# Fitting a minibinder to the edge of a YopX domain

The edge of a β-sheet poses a mixed chemical problem. Its backbone offers hydrogen bonds with strict geometry, and at this site the side chains alternate between charged lysines and oily phenylalanine or leucine. The target was a YopX protein domain-containing protein from Oceanirhabdus, and the binder was a 93-residue miniprotein.

Target sequence: MRTEYWKGCFISEGLKDPTILNKYKCFKFKLTKDNLPLDDKGTVGRWHMFWIEVPYSDFEIFKDNMRYNWYGHFWKDNTIVAIFEGRKFEIDKNDRNTWKEAIEFGKSQNILEEQLDFLTE

Starting binder: MSDEELRELVESIFALGDDFAQHALEVLAIDPQPDNVPVEIEGIPDDSAREIFKEIFALSPDERRRLLEILERAARRHARRRRRRGGRGRRRR

Every structure and outcome here came from a computer model, and none was tested in the lab. A script made each mutant by editing the template, meaning the best binder so far.

## The binder's strand and its surroundings

The first mutant combined H to W at position 23, Q to W at position 33 and E to I at position 42. Binder H23, in helix 2, had hydrogen-bonded to target H48, and loop residue Q33 to the backbone of target C26. On the binder's strand, E42 had paired with the backbone of target F29 and L31 and formed a salt bridge with K28. With these edits engineered in, the target was predicted to find the binder a far looser partner. No reliable pose emerged to suggest which edit mattered.

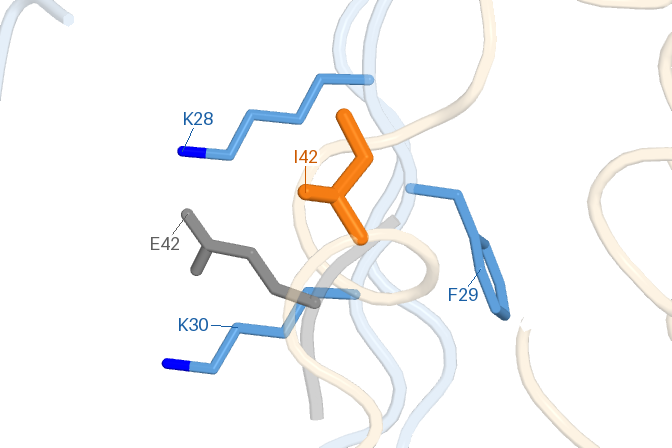
E to I at position 42, overlaid on the template's pose, with the old side chain gray, the new one orange and target K28, F29 and K30 blue. Dashes in these pictures mark polar contacts in a single prediction; the text counts only contacts that most of the models share.

Next came V to Q at position 27, where the helix had rested on target F29, and E to Y at position 42, opposite target K28. Per the model, binding moved sharply downward. The binder's placement became uncertain, perhaps because a hydrophobic contact and a charge pair were removed together.

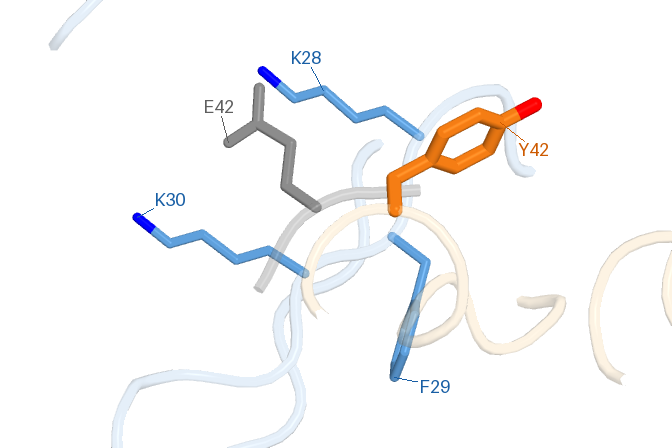
E to Y at position 42, overlaid on the template's pose beside target K28, F29 and K30.

E to N at position 42 changed that salt-bridging residue alone. The thing to know about this edit is that it greatly weakened the predicted interaction. Again there was no dependable pose. All three replacements so far were uncharged, suggesting that the starting design relied on an acid here.

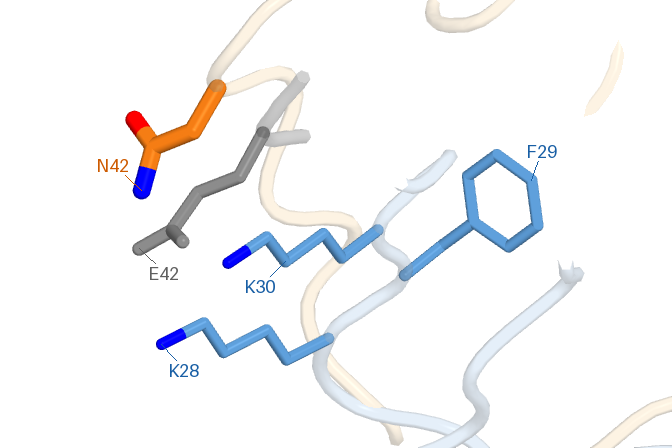
E to N at position 42, overlaid on the template's pose near target K28, F29 and K30.

V to D at position 39 came with F to L at position 53 and F to Y at position 57. The strand's valine had touched target F27 and K28, and both helix 3 rings had met target F29. The target was expected to find this mutant a looser partner. Its pose was unresolved, possibly because the hydrophobic face had been eroded.

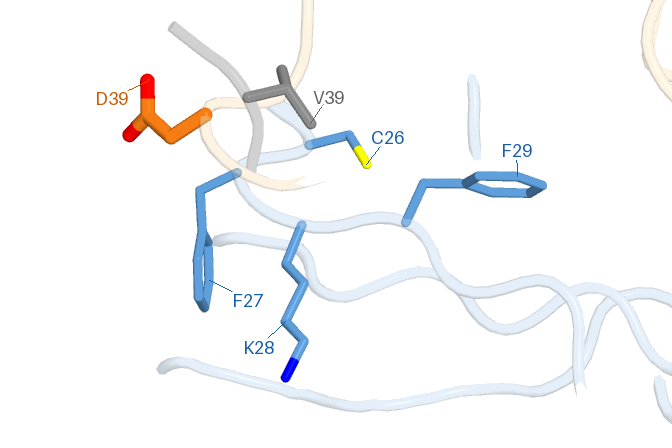
V to D at position 39, with target C26, F27, K28 and F29.

G to F at position 43 altered the loop after the strand, whose backbone had hydrogen-bonded to target R46. Modelled binding fell steeply. No convincing placement remained. Glycine permits backbone angles that other residues resist, and this loop may have needed them.

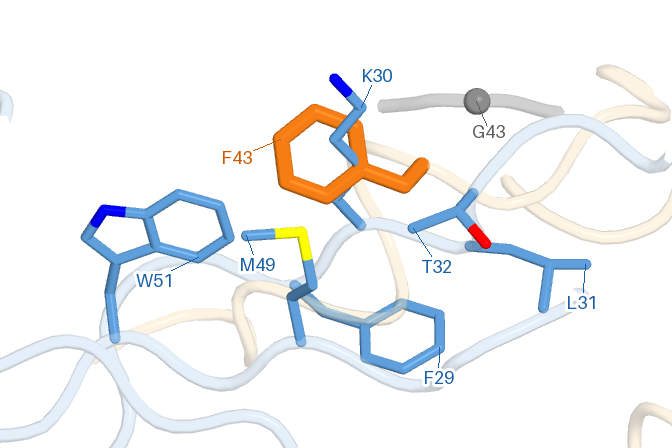
G to F at position 43, overlaid on the template's pose near target K30, L31 and T32.

## The helices and the hydrophobic patch

I to S at position 30 replaced a helix 2 side chain that had nestled against target L21 and F50. This edit severely weakened the computed interaction. The model could not settle on a pose, probably because small, polar serine left that oily patch uncovered.

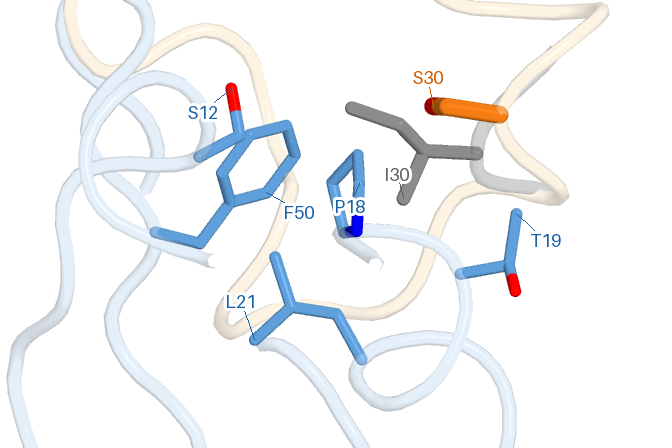
I to S at position 30, overlaid on the template's pose by target P18, L21 and F50.

Another mutant carried E to A at position 26, V to F at position 39 and E to Q at position 40. Binder E26 had hydrogen-bonded to target H48, close to the like-charged target E13, while binder V39 and E40 had lain along target F27 to F29. The target was predicted to find it a much looser partner. With no trustworthy pose, the cause stayed open.

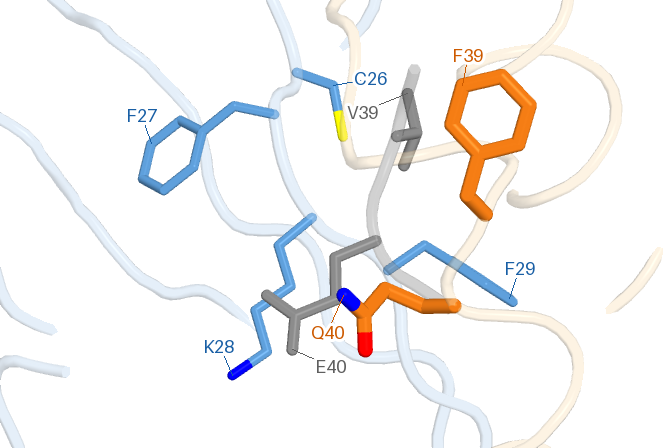
E to Q at position 40 and V to F at position 39, with target C26 through F29.

E to F at position 26 replaced that same acid beside target E13 and H48, joined by P to R at position 61, a helix 4 site with no lasting contact. Per the model, binding moved sharply upward. Binder F26 lay against target S12 and H48, and binder R61 hydrogen-bonded to the backbone of target N22. Trading charge repulsion for ring packing plausibly helped, though neither edit was tested alone. Both entered the template.

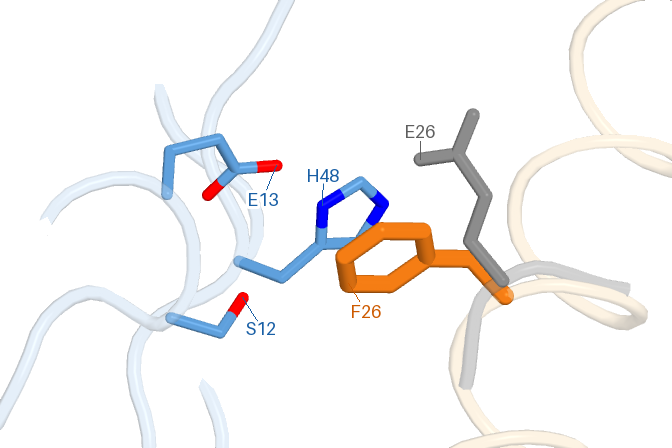
E to F at position 26, with target S12, E13 and H48.

Next were V to S at position 27, A to F at position 29 and D to W at position 35. The valine had touched target F29, the alanine had grazed target T19, and the loop aspartate had leaned on target K25. Together these edits greatly weakened the predicted interaction. The pose shifted, and although binder F29 gained a backbone hydrogen bond with target N22, binder S27 and W35 hardly reached the target. Losing valine's packing was one likely cost.

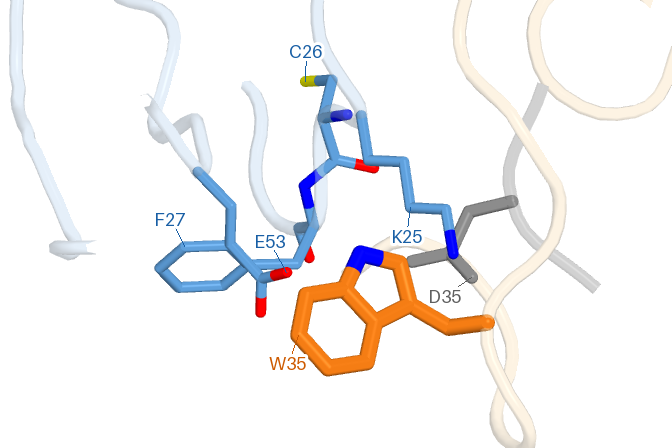
D to W at position 35, with target K25, C26, F27 and E53.

F to K at position 53 swapped out a helix 3 ring that had met target F29. With lysine installed, the target was expected to find the binder a far looser partner. No clear pose survived, consistent with a charge being unwelcome in a hydrophobic cluster.

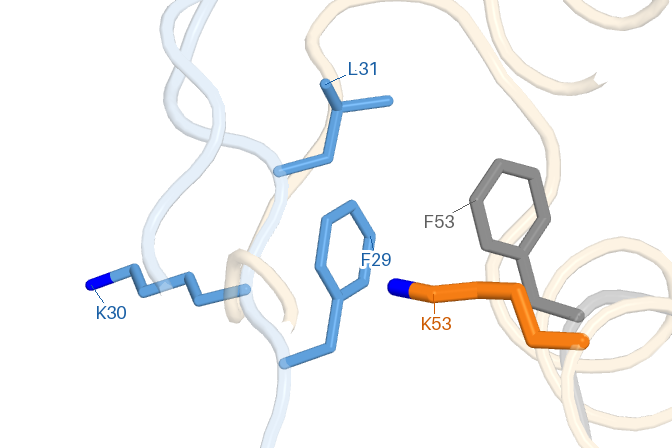
F to K at position 53, overlaid on the template's pose near target F29, K30 and L31.

## The loops around the rim

One mutant joined P to R at position 32, E to K at position 40 and R to Y at position 61. The old residues had contacted target C26, the target strand around K28, and target N22, respectively. Computed binding moved a long way down. In a shifted pose, binder R32 only brushed the target and Y61 made no stable contact. Binder K40 kept its backbone bonds, so the damage may have lain elsewhere.

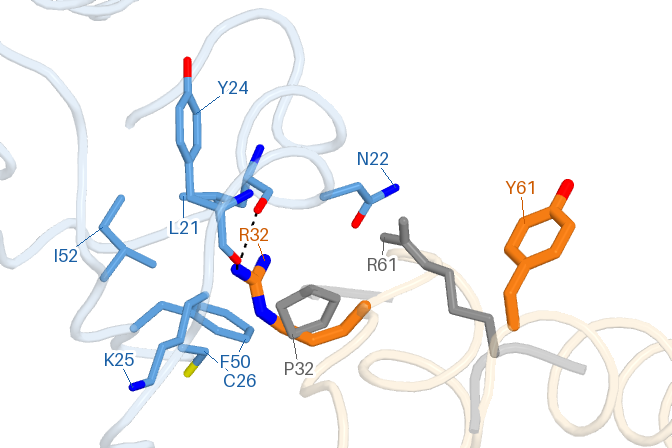
P to R at position 32 and R to Y at position 61, with target residues including N22, C26 and F50.

E to W at position 40, G to M at position 43 and R to V at position 93 followed. Binder E40 had paired with target F27 and F29, G43 had bonded to target R46, and the terminal R93 had reached target L36 to L38. The combination badly weakened the modelled interaction. Those hydrogen bonds vanished as the binder shifted, with W40 and M43 settling on target F29 and V93 left without a steady partner. The bulky newcomers may have displaced binder V27 and I30, which lost their earlier packing.

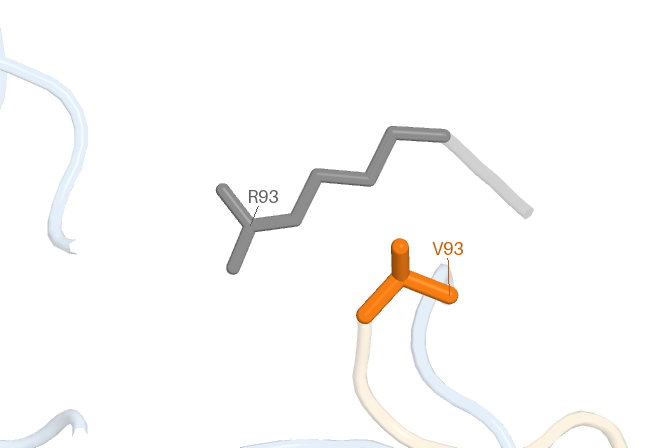
R to V at position 93, with the old binder overlaid on the new pose and no target residue near enough to draw.

Then came H to S at position 23, D to S at position 35 and I to F at position 44. The histidine had contacted target L31, R46 and H48, the aspartate target K25, and the loop isoleucine target L31. The target was predicted to find this mutant a tighter partner. Binder S23 kept the hydrogen bond to target H48, S35 skimmed target C26, and F44 rested on target R46. Aromatic rings often pair well with arginine, but no edit could be credited alone. All three joined the template.

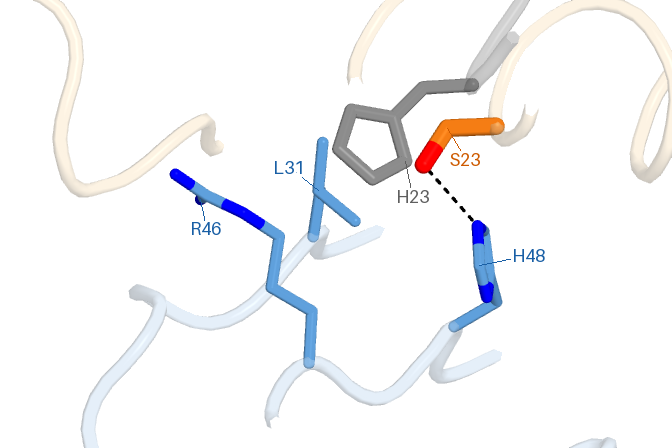
H to S at position 23, with target L31, R46 and H48.

## The paired strands and the adjoining helix

P to K at position 38 changed a strand residue whose backbone had bonded to target F29. Per the model, binding moved upward. Binder K38 paired with both target F27 and F29, despite lying near the positive target K28. Proline lacks a backbone NH, so supplying one probably outweighed the repulsion. This mutant became the template. By now the pairing had slid two residues from the start, with binder K38 and E40 in the places once held by E40 and E42.

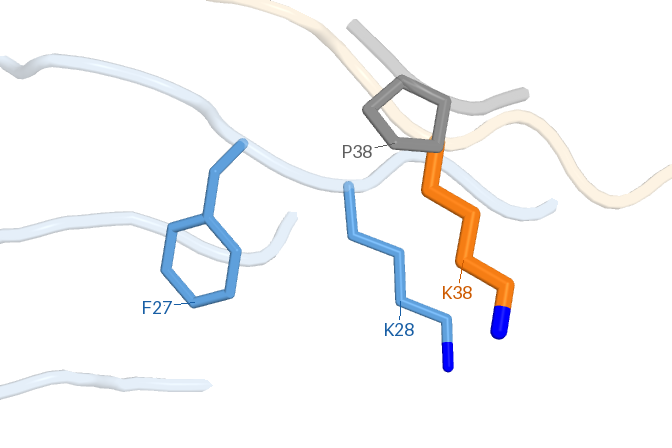
P to K at position 38, with target F27 and K28.

F to M at position 26 replaced the ring on target S12 and H48, while E to L at position 40 replaced the acid bridging to target K28. The thing to know about this pair is that it greatly weakened the predicted interaction. The binder adopted a different pose, with M26 still by target H48 but L40 on target F29 and F50, its backbone bonds gone. Leucine may have drawn the strand toward the oily patch.

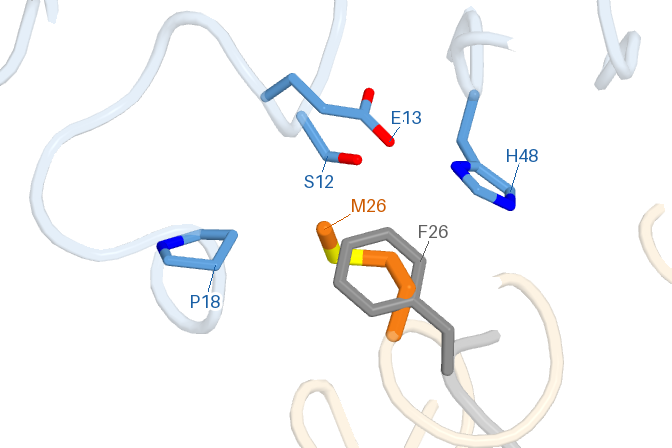
F to M at position 26, with target S12, E13, P18 and H48.

F to L at position 20, in helix 2, accompanied S to N at position 35. The ring had touched target L31, and the serine target K25 and C26. The target was expected to find this an essentially unchanged partner, so the template stayed. Binder L20 scarcely reached target L31, while N35 kept the backbone bond to target C26, suggesting that neither old side chain was crucial.

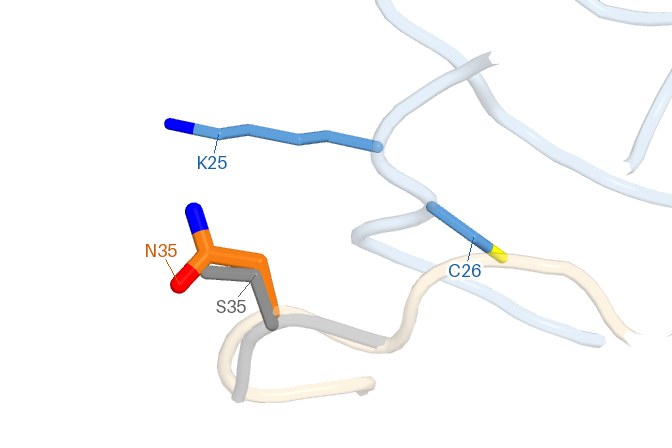
S to N at position 35, with target K25 and C26.

V to L at position 27 came with V to R at position 39. The first valine had sat against target F29 and F50, and the second had only grazed target F29. Modelled binding dropped far below the template's. No credible pose remained, and either crowding by leucine or the added charge could have been responsible.

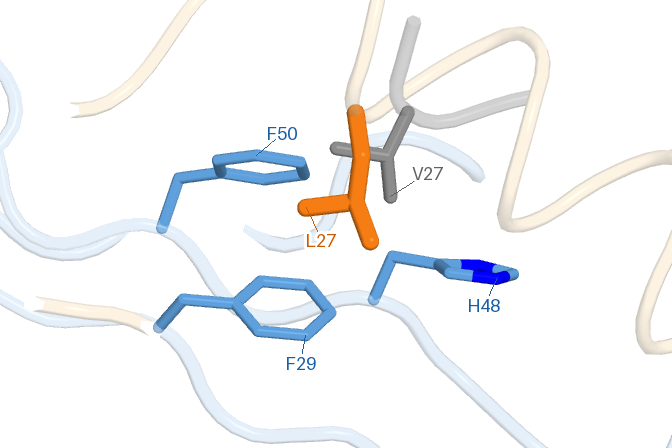
V to L at position 27, with target F29, H48 and F50.

E to D at position 42 shortened an acid that now bridged to target K30 and contacted L31 through K33. This edit left the predicted interaction about the same and was not kept. Binder D42 preserved the salt bridge and the backbone bond to target L31, which probably sufficed.

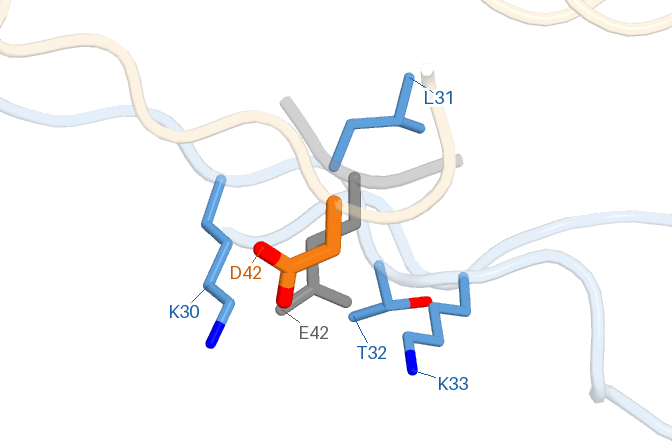
E to D at position 42, with target K30, L31, T32 and K33.

E to N at position 40 neutralized the salt-bridge partner of target K28. The target was predicted to find the binder much the same partner, and the template stood. Binder N40 still paired with target F29 and L31, so in this template the backbone bonds seemed to matter more than the charge.

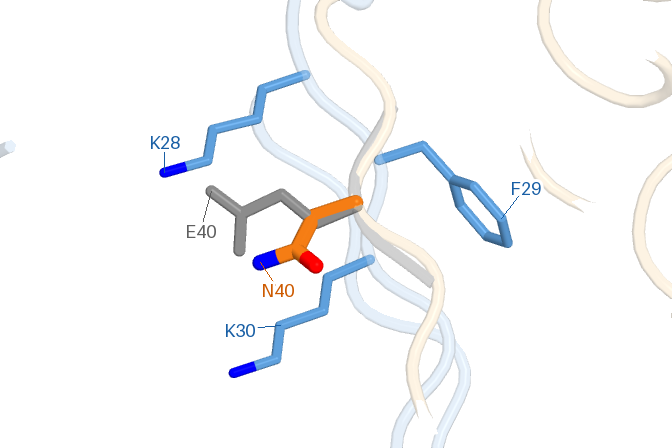
E to N at position 40, with target K28, F29 and K30.

## The whole interface

The best design was the template that gained K38, which also carried S23, F26, S35, F44 and R61. It was predicted to bind far better than the start, with a confidently modelled interface, although its F44 and R61 no longer made steady contacts.

Final binder: MSDEELRELVESIFALGDDFAQSALFVLAIDPQPSNVKVEIEGFPDDSAREIFKEIFALSRDERRRLLEILERAARRHARRRRRRGGRGRRRR

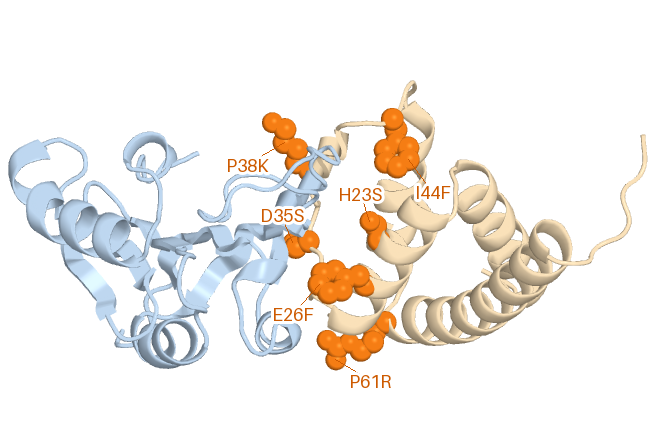
The final complex, with the target pale blue, the binder pale orange and side chains that differ from the start as orange spheres.

The predictions favored a binder strand paired with target F27, F29 and L31, ultimately through binder positions 38, 40 and 42. Position 38 did better with a backbone NH, position 40 accepted glutamate or neutral, polar asparagine, and position 42 took either acid opposite target K30.

Beside the strand, they favored hydrophobic cover for target L21, F29 and F50 from binder V27, I30, F53 and F57, with the clearest evidence at positions 30 and 53. Near target H48, the favored binder had a ring at position 26 and a small hydrogen-bonding residue at position 23, though both arrived alongside other edits.

The changes to avoid, by these predictions, were polar or charged residues in the binder's hydrophobic cluster, bulk in place of its G43 and, less certainly, large oily residues at position 40, which accompanied a loss of backbone pairing there.